A binder at this site on pyridoxamine 5'-phosphate oxidase from Raineyella faces a mixed surface. Hydrophobic and polar side chains share a set of β-strands, and acidic residues occupy the adjoining loops and helix. The chemical problem is to cover the nonpolar groups without stripping water from polar groups that find no new partner.

The target sequence is: MGTEHMEELTPDACWQLLAQHEYGRLAYVLDGEVNIVPINHAVVDGQIAFETGQGSKLLGIDEQVTVAYEVDDITAEQGTSVVVRGFVVSLEGDEAKAAEQDVHPWIGTAKIETMAIVPSTVTGRRYTFPRD

The starting design, a 68-residue minibinder, is: MTILEAIEAFLGATLEEIAEVSREVYRDRRAGRVSRRDMRLFRKAQRLAVGGEPEELERFYEEVERAQ

Folding the sequences together gives this model.
């Protein structure tokens, strides 16, 4: 075993992991309750784009309130996790159309809003799991 | 804050500083104090500040400044 079993990722490595995946967990506080929902995302110009049928609910979150978005990649030998913290905005016009081409939702819904997480922090960690 | 001031604040800013300025602009937009045109300029600056090269953002700021 080496001297470190955990390392902090660089920002570039964080964004690389985010770009390699299309699925994560969005966490937010609404009406005093913590919520966690799965979303499909794409990385677009340093922001996390996604589509949701919950847009009206998410847009009710004050822009001063931070949301968190987590993506991970866990194997038997190592786990990597990235968290983006920021706030959610609605995308409009050509930005929304461009993002829709990149986001690949697993489930279609009738009322879809295209949104983005404007990041304020990006952090990531990689853990190397011991054998035995 | 004017849109030019917001874009200027992005020059050399950390991601957290960019987000803080952005929160103020979106708050002002919700209150009707930012035009659709100014919002488009702001969004372009935001994309350059987060995902672009520093030189691109600086050139864009200079373009907006000259148009004042």
């Amino acid at each position: 075993m080496g001297t470190e079993h955990m390392e902090e990722l660089t920002p570039d490595a964080c964004w690389q992991l985010l770009a390699q995946h299309e699925y994560g967990r969005l966490a937010y506080v609404l009406d005093g309750e913590v919520n966690i929902v799965p979303i499909n995302h794409a990385v677009v110009d340093g922001q996390i784009a996604f589509e949701t049928g919950q847009g009206s609910k998410l847009l009710g979150i004050d822009e001063q309130v931070t949301v968190a978005y987590e993506v991970d990649d866990i194997t038997a030998e190592q786990g990597t996790s990235v968290v983006v913290r920021g706030f959610v905005v609605s995308l409009e016009g050509d930005e929304a159309k461009a993002a829709e081409q990149d986001v690949h939702p697993w489930i279609g819904t009738a009322k879809i809003e295209t949104m983005a997480i404007v990041p304020s922090t990006v952090t990531g960690r990689r853990y190397t799991f011991p054998r035995d | 804050m004017t849109i030019l001031e917001a874009i200027e604040a992005f020059l050399g800013a950390t991601l957290e500083e960019i987000a803080e300025v952005s929160r103020e602009v979106y708050r002002d937009r919700r209150a009707g104090r930012v035009s659709r045109r100014d919002m488009r300029l702001f969004r372009k600056a935001q994309r350059l500040a987060v995902g672009g090269e520093p030189e691109e953002l600086e050139r864009f700021y200079e373009e907006v400044e000259r148009a004042q």

The binder meets the target with its second and third helices. Each mutant is made from, and compared with, the best design so far, called the incumbent. All structures and outcomes here are computed predictions, and none has been confirmed by experiment.

## Ala19 to tyrosine

With p.Ala19Tyr, in helix 2, the design ranks lower. The alanine methyl rests against target Ser120, whereas the mutant cannot be placed reliably on the target. A phenol ring is probably too large for so close an approach.

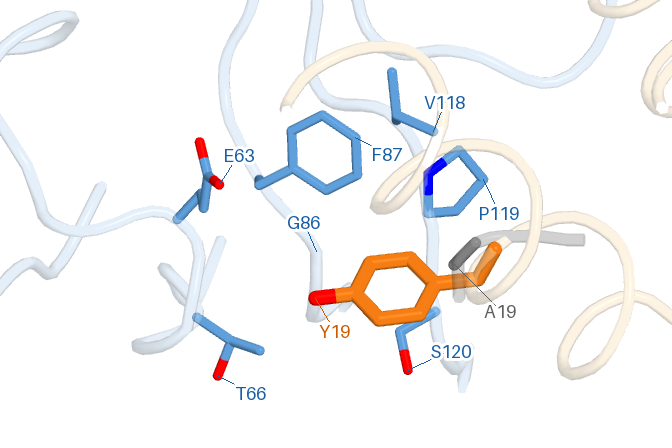
The p.Ala19Tyr site, with the old side chain in gray, the new one in orange and target residues, including Phe87, Val118 and Ser120, in blue. In every panel, a dashed line is a polar contact in that particular model; the discussion ignores those that don't recur across predictions.

## Arg47 to glutamine

The helix 3 mutation p.Arg47Gln lowers predicted affinity. Arginine lies against target Asp45 and forms a salt bridge with target Glu95. The mutant has no dependable binding geometry, perhaps because a neutral amide cannot replace that charge attraction.

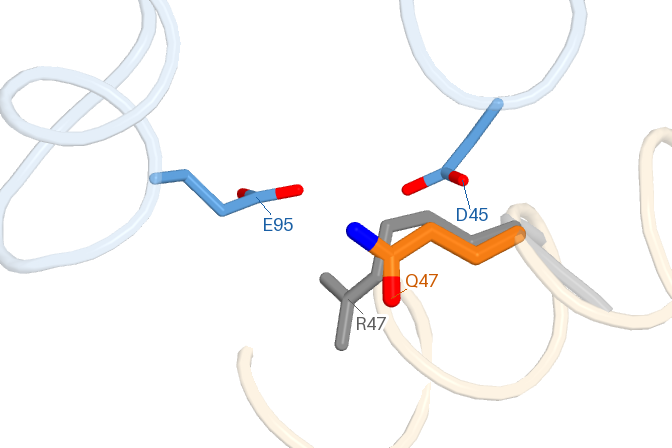
The p.Arg47Gln mutant laid onto the earlier pose, beside target Asp45 and Glu95.

## Leu15 to phenylalanine

The p.Leu15Phe mutant is less likely to bind, by the model. From helix 2, leucine covers target strand residues Pro119, Ser120 and Thr121, while phenylalanine leaves the docking uncertain. Both are hydrophobic, so size or shape is the likely difficulty.

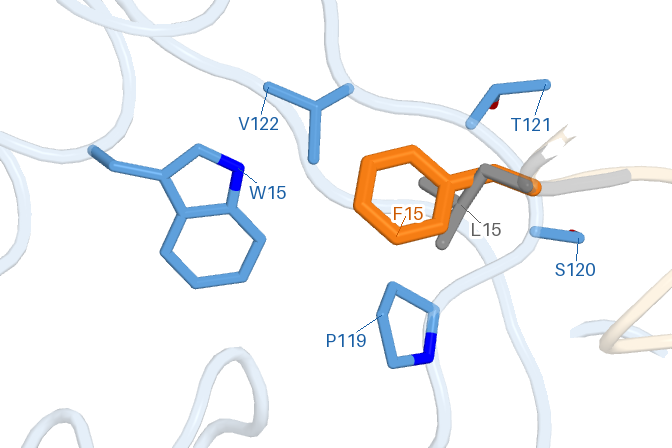
The p.Leu15Phe mutant overlaid on the earlier pose, with target Trp15 and Pro119 through Val122.

## Arg36 to glutamate

The modelled interface improves with p.Arg36Glu, and this mutant becomes the incumbent. Neither side chain makes a persistent target contact from this helix 3 position, so direct contacts do not explain the gain. Longer-range electrostatics or an effect on the helix itself may contribute.

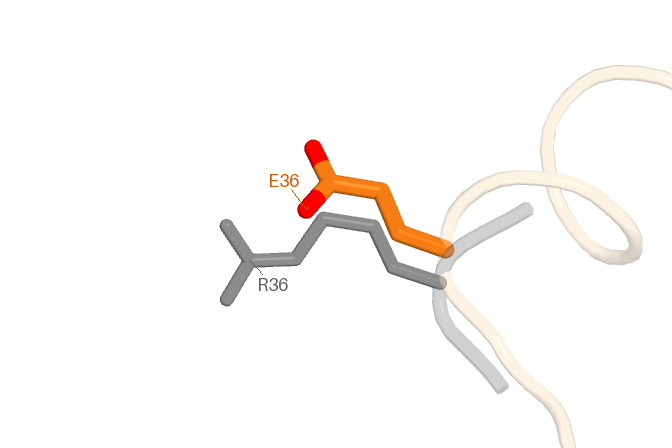
The p.Arg36Glu site, with no target residue near enough to be drawn.

## Gly51 to histidine

Predicted affinity is far lower after p.Gly51His. This helix 3 glycine has no lasting contact with the target, yet the mutant finds no reliable placement. The contacts offer no explanation, though a ring added where there was no side chain could crowd its surroundings.

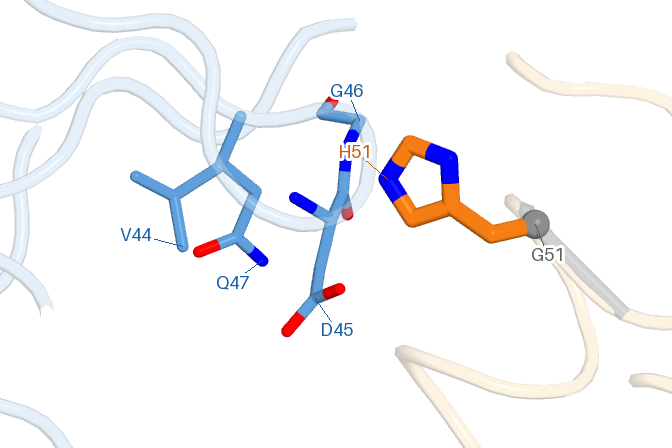
The p.Gly51His mutant set on the earlier pose, near target Val44 through Gln47.

## Ser22 to threonine

The helix 2 mutant p.Ser22Thr is predicted to bind much more weakly. Serine only grazes target Phe87 and Val118, and with threonine the model cannot settle on a complex. The extra methyl may lack room, and β-branching also tends to disfavor a helix.

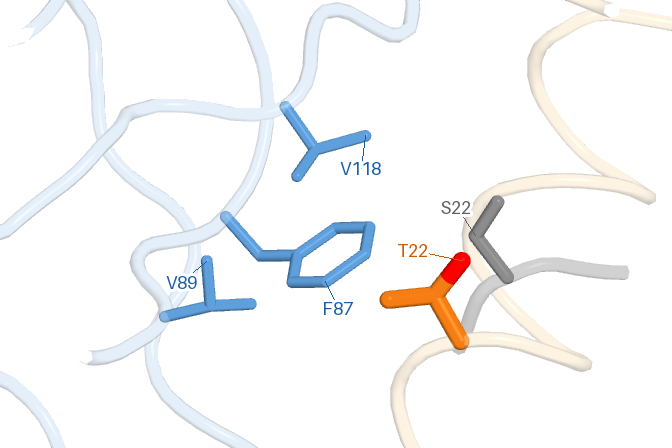
The p.Ser22Thr site with target Phe87, Val89 and Val118.

## Gln46 to histidine

With p.Gln46His, in helix 3, the design ranks far higher. Glutamine makes only glancing contact with target Gln47 and Val118. Histidine hydrogen-bonds to the backbone of target Asp45 and sits against target Gly46 and Gln47, suggesting that a rigid polar ring anchors this loop better than a flexible amide.

The interface also adjusts elsewhere. Binder Leu15 reaches target Val122, and binder Tyr26 gains a hydrogen bond to target Gln47 and contact with target Val118, while binder Arg43 and Arg47 give up their salt bridges to target Glu95. The new incumbent carries both Glu36 and His46.

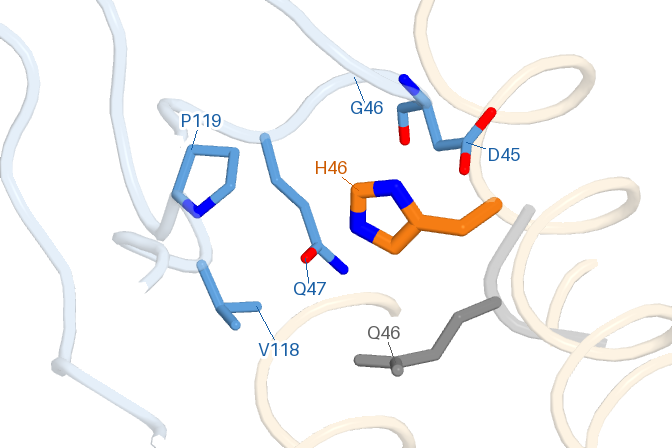
The p.Gln46His site with target Asp45, Gly46, Gln47, Val118 and Pro119.

## Glu36 to aspartate

Predicted affinity is essentially unchanged by p.Glu36Asp, so glutamate stays. In the incumbent, Glu36 now hydrogen-bonds to the backbone of target Asp94, close to the like charges of target Asp94 and Glu95. The shorter aspartate loses both the bond and the proximity to Glu95, changes that may cancel.

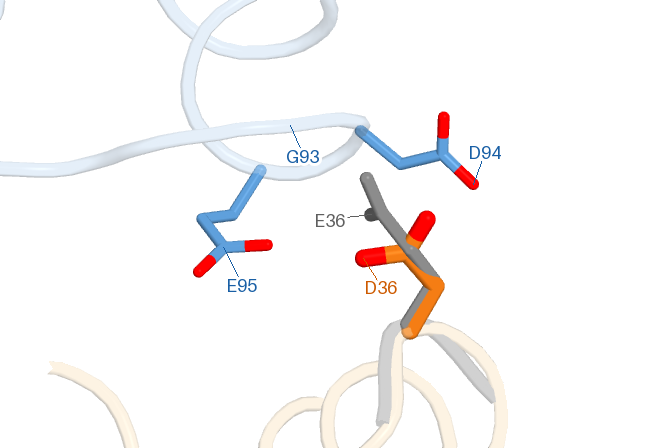
The p.Glu36Asp site beside target Gly93, Asp94 and Glu95.

## Ser22 to tryptophan

The modelled interface deteriorates sharply with p.Ser22Trp. The indole presses on target Val118, where serine merely brushes that residue and target Phe87. Binder Tyr26 and Glu36 gain contacts with target Glu95 and Gly93, respectively. However, binder Arg43 loses its salt bridge to target Asp45, binder His46 leaves target Gln47, and binder Val50 leaves target Trp15. The bulky ring appears to lever helix 3 out of place.

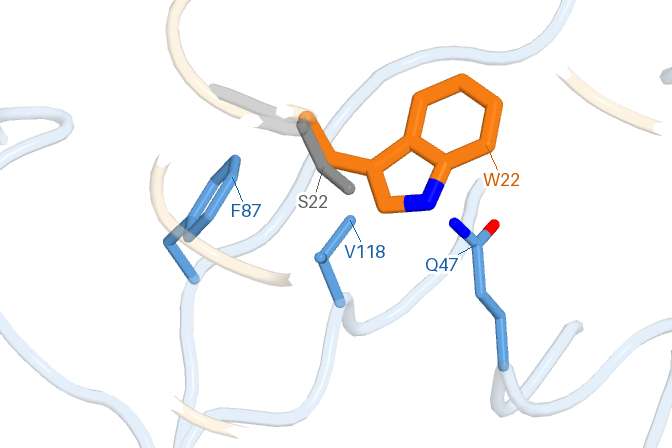
The p.Ser22Trp site with target Gln47, Phe87 and Val118.

## Tyr26 to phenylalanine

By the model, p.Tyr26Phe makes binding far less likely. This helix 2 tyrosine lies across target Val89, Leu91 and Val118 and hydrogen-bonds to target Gln47. Phenylalanine keeps the ring but yields no trustworthy complex, which points to the hydroxyl as important for positioning.

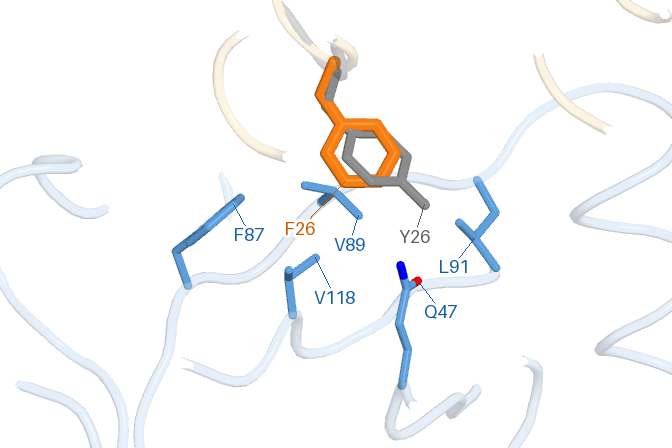
The p.Tyr26Phe mutant laid onto the earlier pose, among target Gln47, Val89, Leu91 and Val118.

## Ser22 to threonine, with His46 present

Made on the current incumbent, p.Ser22Thr ranks far lower. Serine's light contact with target Phe87 and Val118 again gives way to uncertain docking. Binder His46 evidently does not make this position more tolerant.

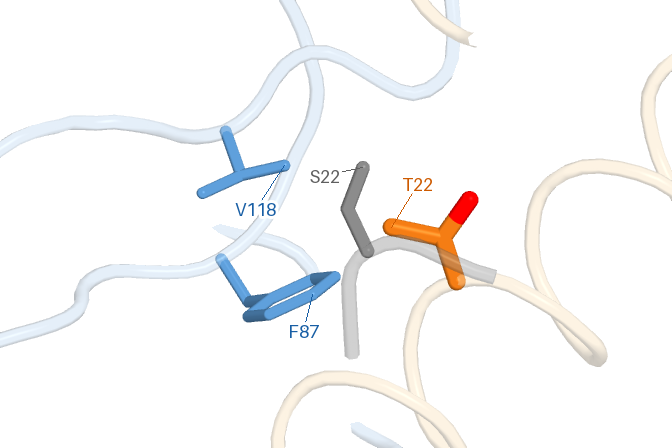
The p.Ser22Thr site next to target Phe87 and Val118.

## Met39 to asparagine

The helix 3 mutant p.Met39Asn is predicted to bind more weakly. Methionine skims target Glu95, and asparagine forms a hydrogen bond to it, but binder Arg29 loses its salt bridge with target Glu92. The new bond may be worth less than the lost ion pair.

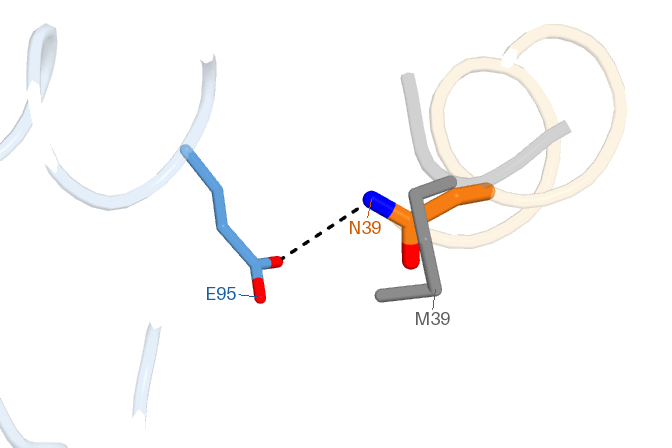
The p.Met39Asn site with target Glu95.

## Ala19 to lysine

After p.Ala19Lys, predicted affinity is much lower. Alanine fits against target Ser120, but the lysine mutant has no well-defined placement. Since tyrosine also ranks lower here despite its different chemistry, bulk is the probable common cause.

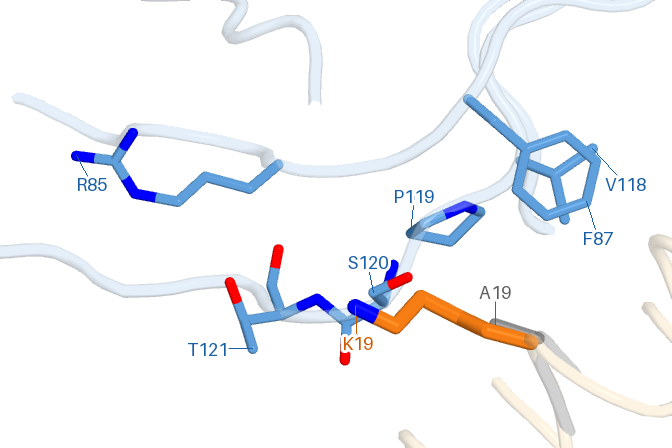
The p.Ala19Lys mutant overlaid on the earlier pose, near target Arg85, Phe87 and Ser120.

## His46 to tryptophan

The p.His46Trp mutant ranks about level with the incumbent, which keeps histidine. Tryptophan preserves the hydrogen bond to the target Asp45 backbone and the contact with target Gln47, exchanging target Gly46 for Val118 and Pro119. Either ring can donate a hydrogen bond, which may be why both serve.

Elsewhere, gains and losses seem to balance. Binder Arg30, for example, gains a salt bridge to target Asp62, while binder Leu15 loses target Thr121 and Val122, and binder Tyr26 loses its bond to target Gln47.

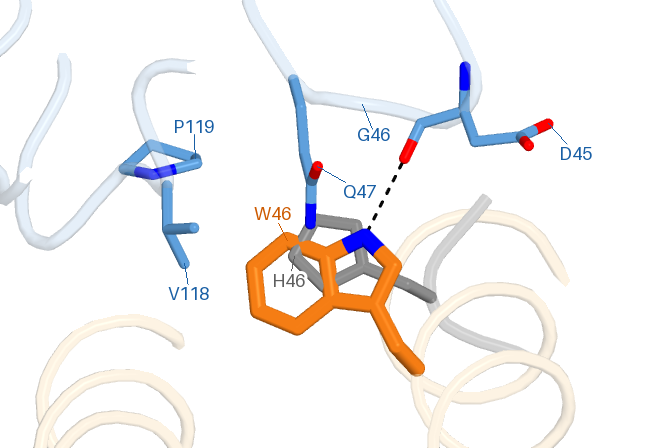
The p.His46Trp site with target Asp45, Gly46, Gln47, Val118 and Pro119.

## Arg29 to aspartate

With p.Arg29Asp, in helix 2, the modelled interface deteriorates. Arginine pairs with target Glu92 and Glu95, whereas aspartate puts a negative charge beside Glu95. New contacts from binder Glu16 to target Thr121 and from binder Tyr26 to target Glu95 apparently cannot offset the switch from attraction to repulsion.

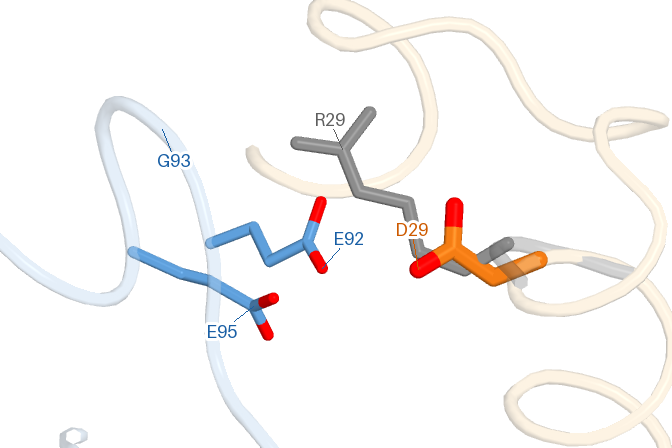
The p.Arg29Asp site beside target Glu92, Gly93 and Glu95.

## Val50 to leucine

The helix 3 mutant p.Val50Leu is far less likely to bind, by the model. Valine nestles against target Trp15 and Gly46. Leucine instead meets target Pro119, and binder Leu15 loses its hold on target Pro119, Ser120 and Thr121. Despite gains elsewhere at target Phe87 and Glu95, the longer side chain seems to displace a valuable part of the binder's own interface.

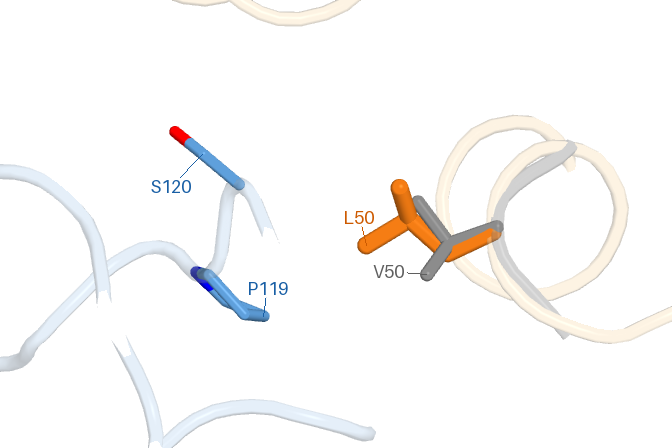
The p.Val50Leu site, with the old binder laid onto the new pose, near target Pro119 and Ser120.

## Arg47 to asparagine

Much weaker binding is predicted for p.Arg47Asn. In the incumbent, arginine lies along target Asp45 and forms a salt bridge with it, while asparagine offers only a hydrogen bond to its backbone. Together with the glutamine mutant, this suggests that the position needs positive charge, reach or both.

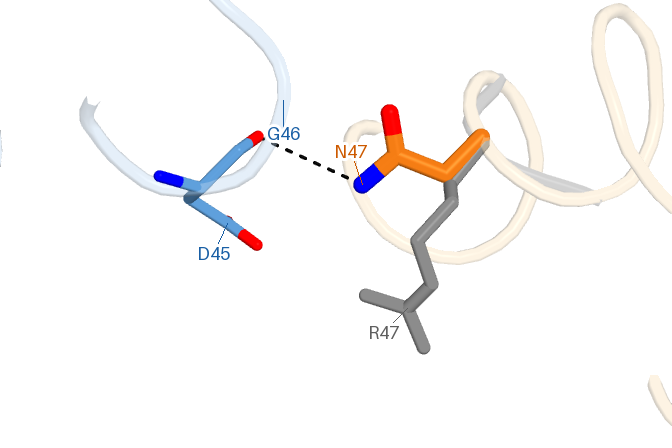
The p.Arg47Asn site, with the old binder laid onto the new pose, beside target Asp45 and Gly46.

## Tyr26 to isoleucine

The p.Tyr26Ile mutant ranks far lower. Tyrosine bonds to target Gln47 while covering target Val89, Leu91 and Val118, but isoleucine leaves the binding geometry unresolved. As with phenylalanine, hydrophobic character alone appears insufficient.

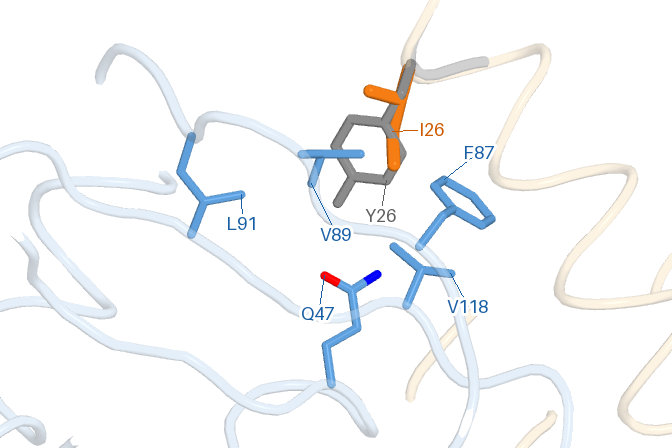
The p.Tyr26Ile mutant set on the earlier pose, among target Gln47, Val89, Leu91 and Val118.

## The resulting design

The best design overall carries p.Arg36Glu and p.Gln46His. It ranks far higher than the start, and its interface is predicted with confidence.

Its sequence is: MTILEAIEAFLGATLEEIAEVSREVYRDRRAGRVSERDMRLFRKAHRLAVGGEPEELERFYEEVERAQ

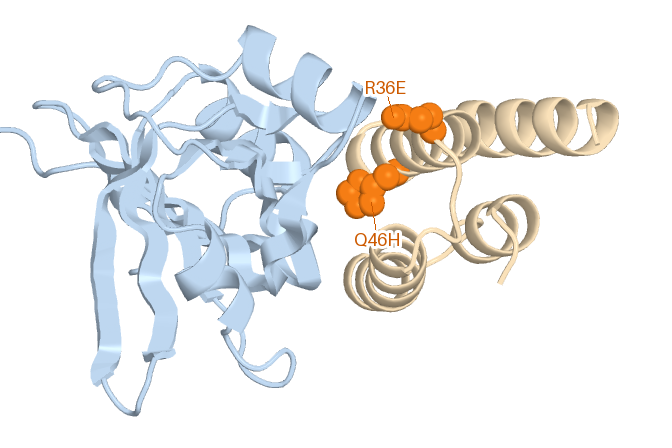
The whole final complex, with the target in pale blue, the binder in pale orange and the changed side chains, Glu36 and His46, as orange spheres.

## What the target asks of a binder

The predictions favor rings that combine packing with a hydrogen bond. Binder position 46 takes histidine or tryptophan, directed at the target Asp45 backbone, and position 26 prefers tyrosine, which links target Gln47 to the hydrophobic strand surface. Around these, the model favors closely fitted binder residues: leucine at 15, valine at 50, and small side chains at 19 and 22.

Along the acidic rim, it favors binder Arg29 opposite target Glu92 and Glu95, and binder Arg47 opposite target Asp45. Binder Arg30, Arg40 and Arg43 also form salt bridges but are untested by mutation. Position 36 is an exception, where glutamate outranks arginine for unclear reasons and aspartate does about as well as glutamate.

The changes to avoid, by these predictions, are added bulk at binder positions 15, 19, 22, 50 and 51, loss of the Tyr26 hydroxyl, loss of positive charge at 29 or 47, and asparagine at 39.